# Substitutions in a minibinder against an Alicyclobacillus PIN family protein

Our target is the putative toxin-antitoxin system toxin component, PIN family, from Alicyclobacillus.

Target sequence: MKVVLDTNVFISGLLMPKSVPGRIVQAWKNSQYTLVMSEALLNEIERVLNYPKIQRRLHWESERVKQYVSLLRFYSELVSIEETLISIPRELLRDEKDYPILATYISGQANWLVSGDEHFQDTRRQYSICTPSEFLKEIGI

Starting minibinder: NSDDDVEYFQFSVKDKNGNDGFAALNVENGKITGFAPIGEADEEDIYIEAFKELKKQGRPDLVEQLKKILPEEYEEVKKYLQ

Every structure and outcome here is computed, and none has been measured in an experiment.

## Step 1: F35Y

We begin on the binder's third strand, where F35 hydrogen bonds through its backbone to target R57. F35Y adds a hydroxyl to the ring. Predicted affinity for the target after this substitution is about the same.

Y35 makes the same backbone bond, which needs no particular side chain. Our template, meaning the best design so far, is still the starting sequence.

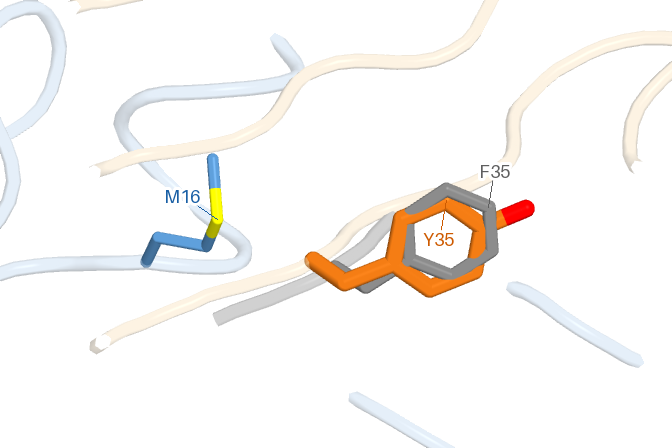
F35Y beside target M16, with the old side chain in gray, the new one in orange and the target in blue. The close-ups each come from a single predicted structure, whose polar contacts are dashed; the text goes by what most predictions agree on, which may be fewer bonds.

## Step 2: V6L/Q10E

On the first strand, binder V6 rests against target V20, and binder Q10 against target G116. Here's what V6L/Q10E does to this binder: it raises predicted affinity, so both substitutions enter the template.

L6 keeps target V20 and also reaches R23, while E10 stays against G116. The longer leucine may cover more surface, but we can't divide the credit between two changes made together.

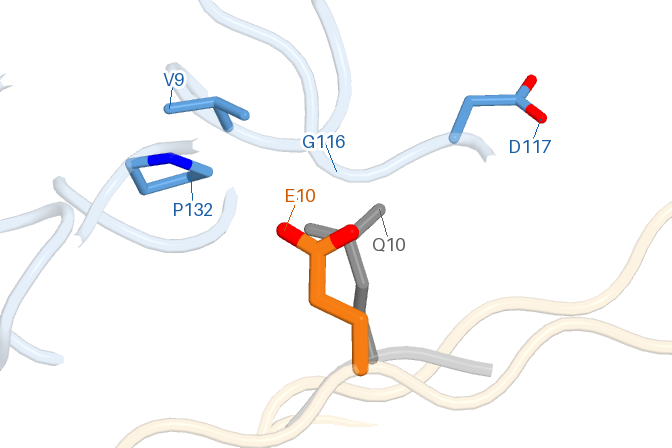
Q10E among target V9, G116, D117 and P132.

## Step 3: F35Y

Now F35Y comes up on the new template, where binder F35 still has its backbone bond to target R57. If it is introduced here, the computed verdict for binding is improvement, and we carry Y35 forward.

That backbone bond persists, and the differences appear elsewhere. Binder Y8 gains a hydrogen bond to target S12, while binder A36 loses contact with target L15 and binder P37 loses a backbone bond to R57. Perhaps the binder settles a little differently, though the tyrosine's own contacts don't explain the gain. Notice that one substitution can fare differently in two backgrounds.

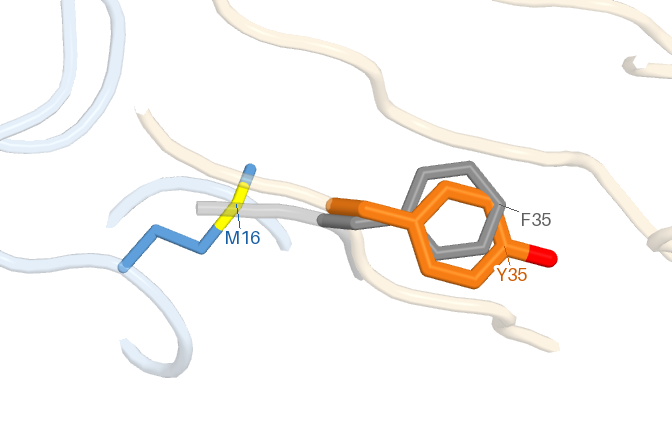
F35Y next to target M16.

## Step 4: E10F/A24T/E40D

Binder E10 now hydrogen bonds to target N8 and sits near the like charge of D6. Binder A24, on the second strand, grazes target S12 and M16. In a binder loop, E40 forms a salt bridge with target R47, and both touches and hydrogen bonds to Y51. The binder is altered by E10F/A24T/E40D, and its predicted grip is greatly loosened.

The variant has no reliable placement on the target, so we have no new contacts to read. Lost polar bonds and crowding are both plausible causes. The template stays.

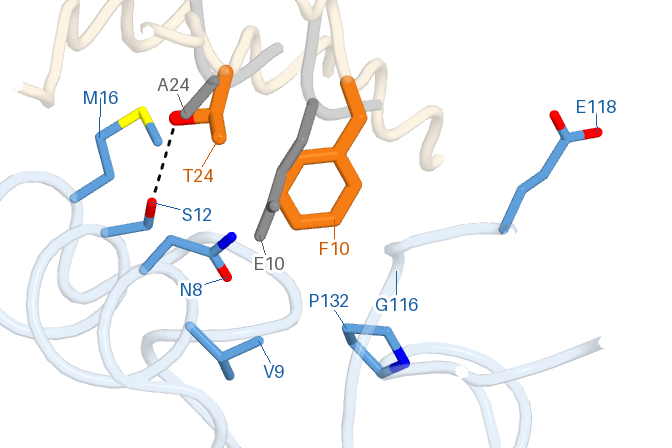
E10F and A24T with target N8, V9, S12, M16, G116, E118 and P132.

## Step 5: E40D

Here E40D comes alone, shortening the binder side chain that meets target R47 and Y51 by one carbon. In this variant, modelled recognition of the target is poorer than in the template.

D40 still touches Y51, but the salt bridge and the hydrogen bond are gone. Since the charge is unchanged, the likely trouble is reach. We keep glutamate.

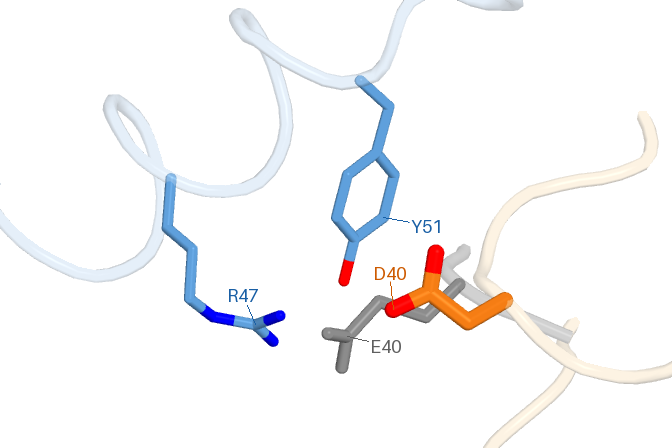
E40D beside target R47 and Y51.

## Step 6: L6F/F22M/E40R

Binder L6 lies against target V20, binder F22 on the second strand lies against target N8, and E40 engages target R47 and Y51. Predicted affinity after L6F/F22M/E40R is sharply reduced, and we keep none of the three.

No dependable complex emerges. Arginine at position 40 would put a positive charge by target R47, which could repel it, but adding a ring at 6 or removing one at 22 might matter as much.

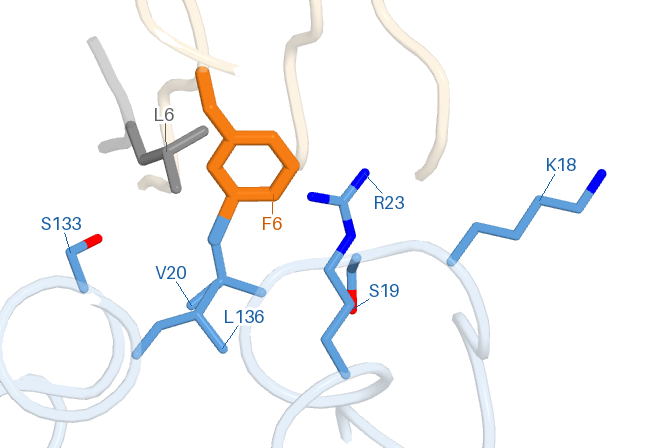
L6F with target K18, S19, V20, R23, S133 and L136.

## Step 7: A36Y/G39V/E40W

On the third strand, binder A36 touches target M16. In the following loop, G39 makes a backbone hydrogen bond to target K53, and E40 meets target R47 and Y51. Here's what A36Y/G39V/E40W does: it lowers expected affinity by a wide margin, so the template stands.

The bound arrangement becomes uncertain. All three substitutions add bulk, so I suspect crowding, and valine may also resist a loop shape that glycine allows.

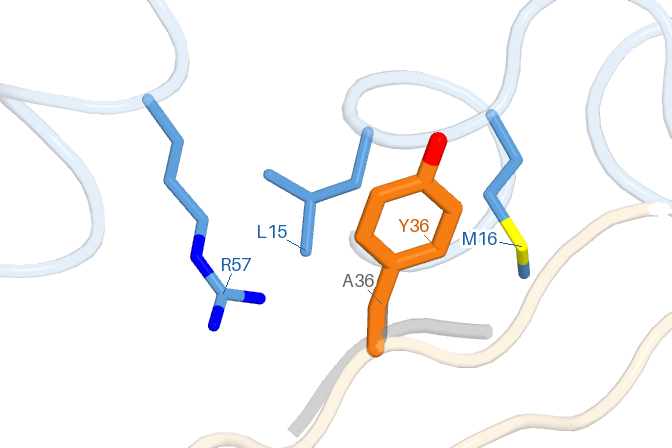
A36Y near target L15, M16 and R57.

## Step 8: D20E/F22Y/A23M

Back on the second strand, binder D20 has a salt bridge to target K97, binder F22 leans on target N8, and binder A23 has no lasting contact with the target. If D20E/F22Y/A23M is introduced, the predicted verdict for binding is improvement. All three join the template.

E20 keeps the salt bridge and now also lies against K97, although it approaches the negative charge of target D95. Y22 retains the ring contact and adds hydrogen bonds to target S12 and the backbone of N8. M23 finds no steady partner, and binder I38 loses contact with S12. A hydroxyl that satisfies a polar patch is an attractive explanation, but no variant tests it alone.

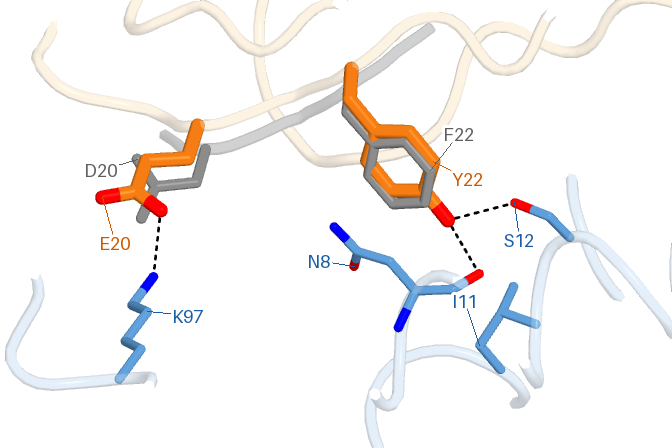
F22Y and D20E with target N8, I11, S12 and K97.

## Step 9: Y8L

Binder Y8, on the first strand, nestles against target V20, P21 and P132 and hydrogen bonds to S12. We alter the binder by Y8L, and its modelled grip becomes far looser.

The prediction no longer settles on a binding position, and this time a single change is responsible. Leucine is hydrophobic, but it lacks the flat ring that suits prolines and the hydroxyl that reaches serine. Probably both losses count. Y8 stays.

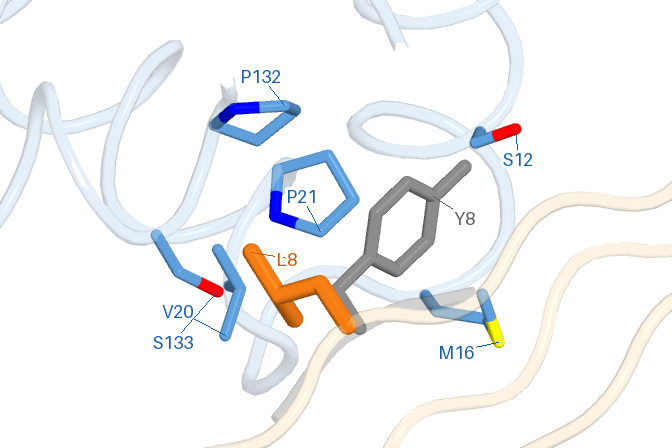
Y8L laid onto the earlier design's pose, with target S12, M16, V20, P21, P132 and S133.

## Step 10: G34K

Binder G34, on the third strand, only brushes target M16. In the G34K variant, predicted recognition is far poorer than in the template, so we leave it behind.

We get no trustworthy view of the complex. A long, charged side chain probably fits badly beside the target's hydrophobic L15 and M16, and nearby target R57 may repel it.

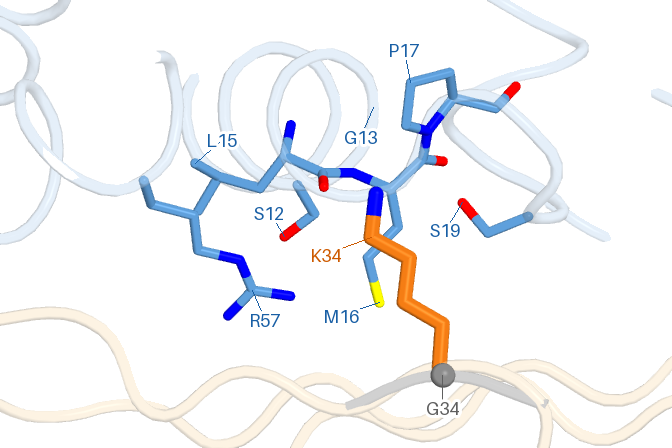
G34K laid onto the earlier design's pose, near target residues including L15, M16 and R57.

## Step 11: N26Q/E28R

On the second strand, binder N26 touches target S19 and hydrogen bonds to the backbone of V20, while binder E28 forms a salt bridge with target R23. Computed affinity after N26Q/E28R is greatly reduced, and the template is unchanged.

This variant can't be placed with confidence. Reversing the charge opposite R23 could turn attraction into repulsion, and glutamine may be too long for the backbone bond. Either might be enough.

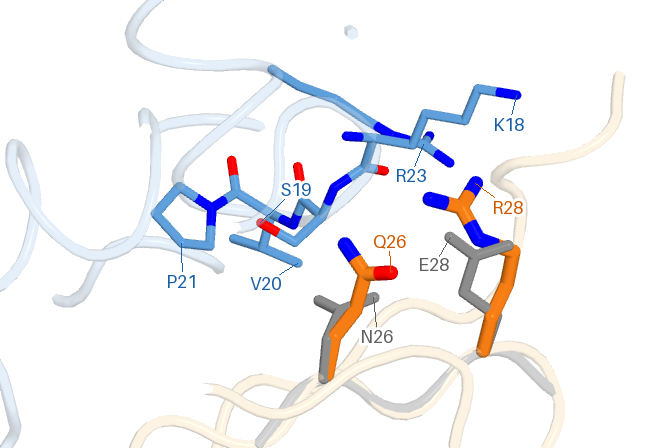
N26Q and E28R laid onto the earlier design's pose, with target K18, S19, V20, P21 and R23.

## Step 12: E40M

We return to binder E40, which in this template pairs with target R47 and rests on Y51. Here's what E40M does: it leaves predicted affinity about where it was, so the template keeps E40.

M40 lies against Y51 with no salt bridge. Compare that with aspartate, which kept the charge and did worse, admittedly on an earlier template. Together they suggest that enough length to lie well against Y51 matters more here than charge.

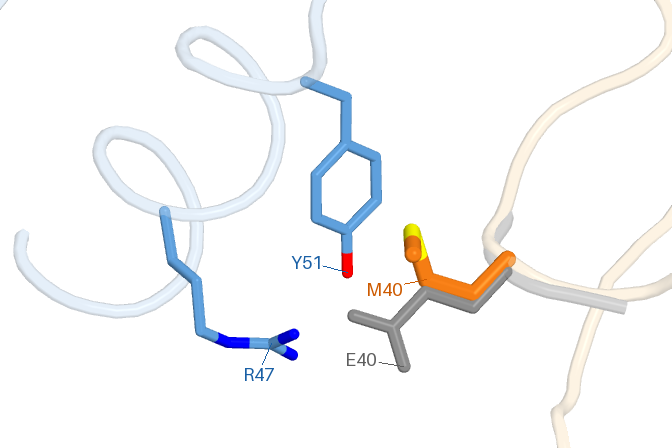
E40M beside target R47 and Y51.

## Step 13: E10F/Y22M

Binder E10 hydrogen bonds to target N8, and binder Y22 bonds to both N8 and S12. If E10F/Y22M is introduced, the expected verdict for binding is severe impairment. Neither substitution is kept.

There is no reliable complex to inspect, but neither new side chain can replace those hydrogen bonds. This polar part of the target may be left without partners.

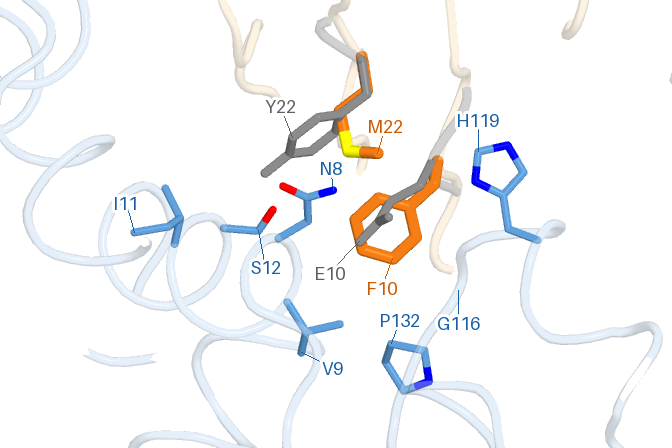
E10F and Y22M with target N8, V9, I11, S12, G116, H119 and P132.

## Step 14: G34A/P37I/E49K

On the third strand, binder G34 skims target M16 and binder P37 skims target R57. E49, in the binder's first helix, has no steady target contact. The binder is altered by G34A/P37I/E49K, and its predicted grip is thereby tightened. This becomes our template.

A34 now sits against M16, and binder A36 regains target L15. I37 lightly touches target K53 and I54, and K49 just reaches target E118. A methyl group may fill a small hydrophobic space that couldn't take lysine, though the other two substitutions may share the credit.

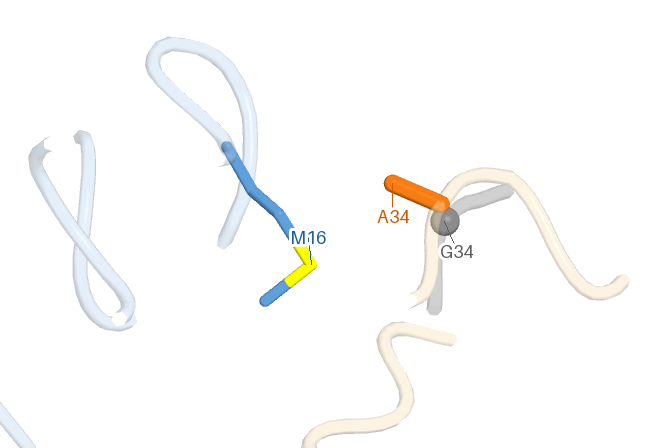
G34A beside target M16.

## Step 15: E72K

Binder E72 sits in the third helix, with no persistent target contact. In the E72K variant, computed recognition roughly equals that of the template.

K72 finds no partner on the target either, which probably explains why a full charge reversal matters so little. We keep E72.

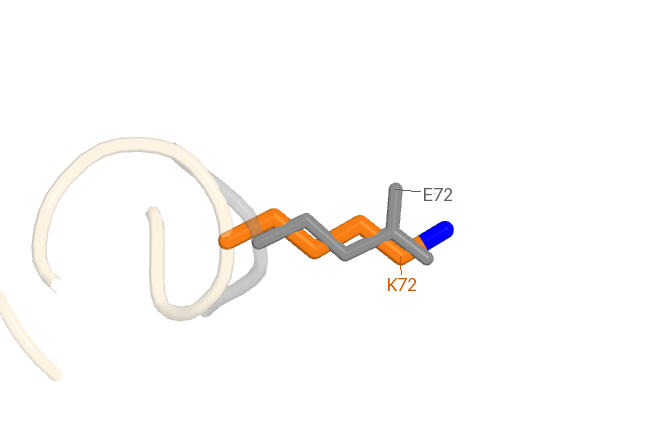
E72K, with no target residue close enough to draw.

## Step 16: P60D

Binder P60, in the second helix, makes no steady contact with the target. Predicted affinity after P60D is essentially unchanged.

D60 also stays off the interface, so binding seems indifferent to this swap. The template retains proline.

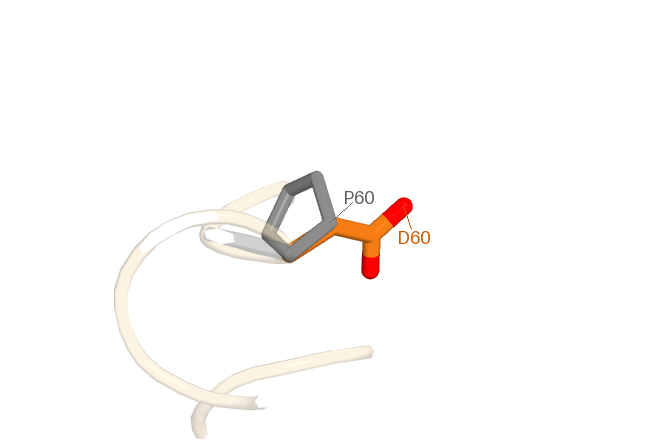
P60D, with no target residue near enough to appear.

## Step 17: E7V/E10L/A24L

These three binder residues make only glancing contacts in the current template: E7, on the first strand, with target V20 and S133; E10 with target N8, V9, E118 and H119; and A24 with target S12 and M16. Here's what E7V/E10L/A24L does: it drastically lowers predicted affinity, and the template stands.

No convincing bound structure remains. Leucine may overfill the space at 24 or suit the polar surroundings of 10 poorly. Light contact doesn't guarantee that a position is free to change.

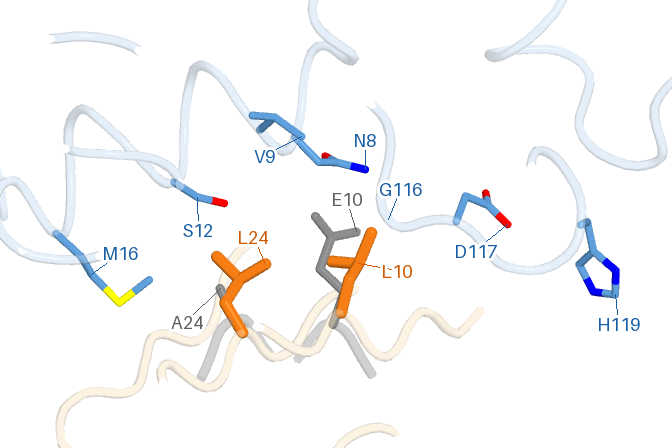
E10L and A24L with target N8, V9, S12, M16, G116, D117 and H119.

## The design with V6L/Q10E/D20E/F22Y/A23M/G34A/F35Y/P37I/E49K

The best design overall comes from step 14 and also carries the substitutions of steps 2, 3 and 8. It is predicted to bind far better than the start, with a confidently modelled interface.

Final sequence: NSDDDLEYFEFSVKDKNGNEGYMALNVENGKITAYAIIGEADEEDIYIKAFKELKKQGRPDLVEQLKKILPEEYEEVKKYLQ

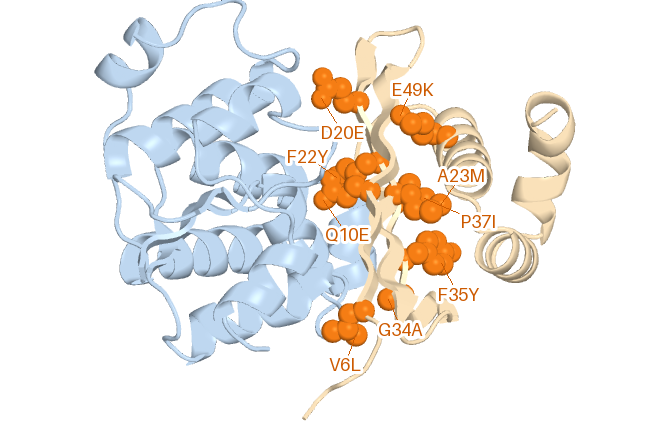
The whole final complex, with the target in pale blue, the binder in pale orange and side chains that differ from the start as orange spheres.

So what does this target want? The predictions favor tyrosines at binder positions 8 and 22, with rings against target V20, P21, P132 and N8, and hydrogen bonds to S12 and the N8 backbone. The case is clearest for Y8, which was changed alone. They also favor small hydrophobic residues at binder 34 and 36 against target M16 and L15, with binder I38 covering target I11 and L15. Tyrosine at 35 helps in one of the two backgrounds tried.

Around that core, the favored design sets binder E20, E28 and E43 opposite target K97, R23 and K53, with binder L6 against R23 and binder N26 bonded to the target's V20 backbone. Position 40 appears to need reach toward target Y51, which glutamate or methionine supplies.

The predictions argue directly against leucine at 8, lysine at 34 and aspartate at 40. More tentatively, because these changes came in groups, they discourage hydrophobic residues at 10, methionine at 22, bulk at 24, 36 and 39, and positive charges facing the target's R23 and R47.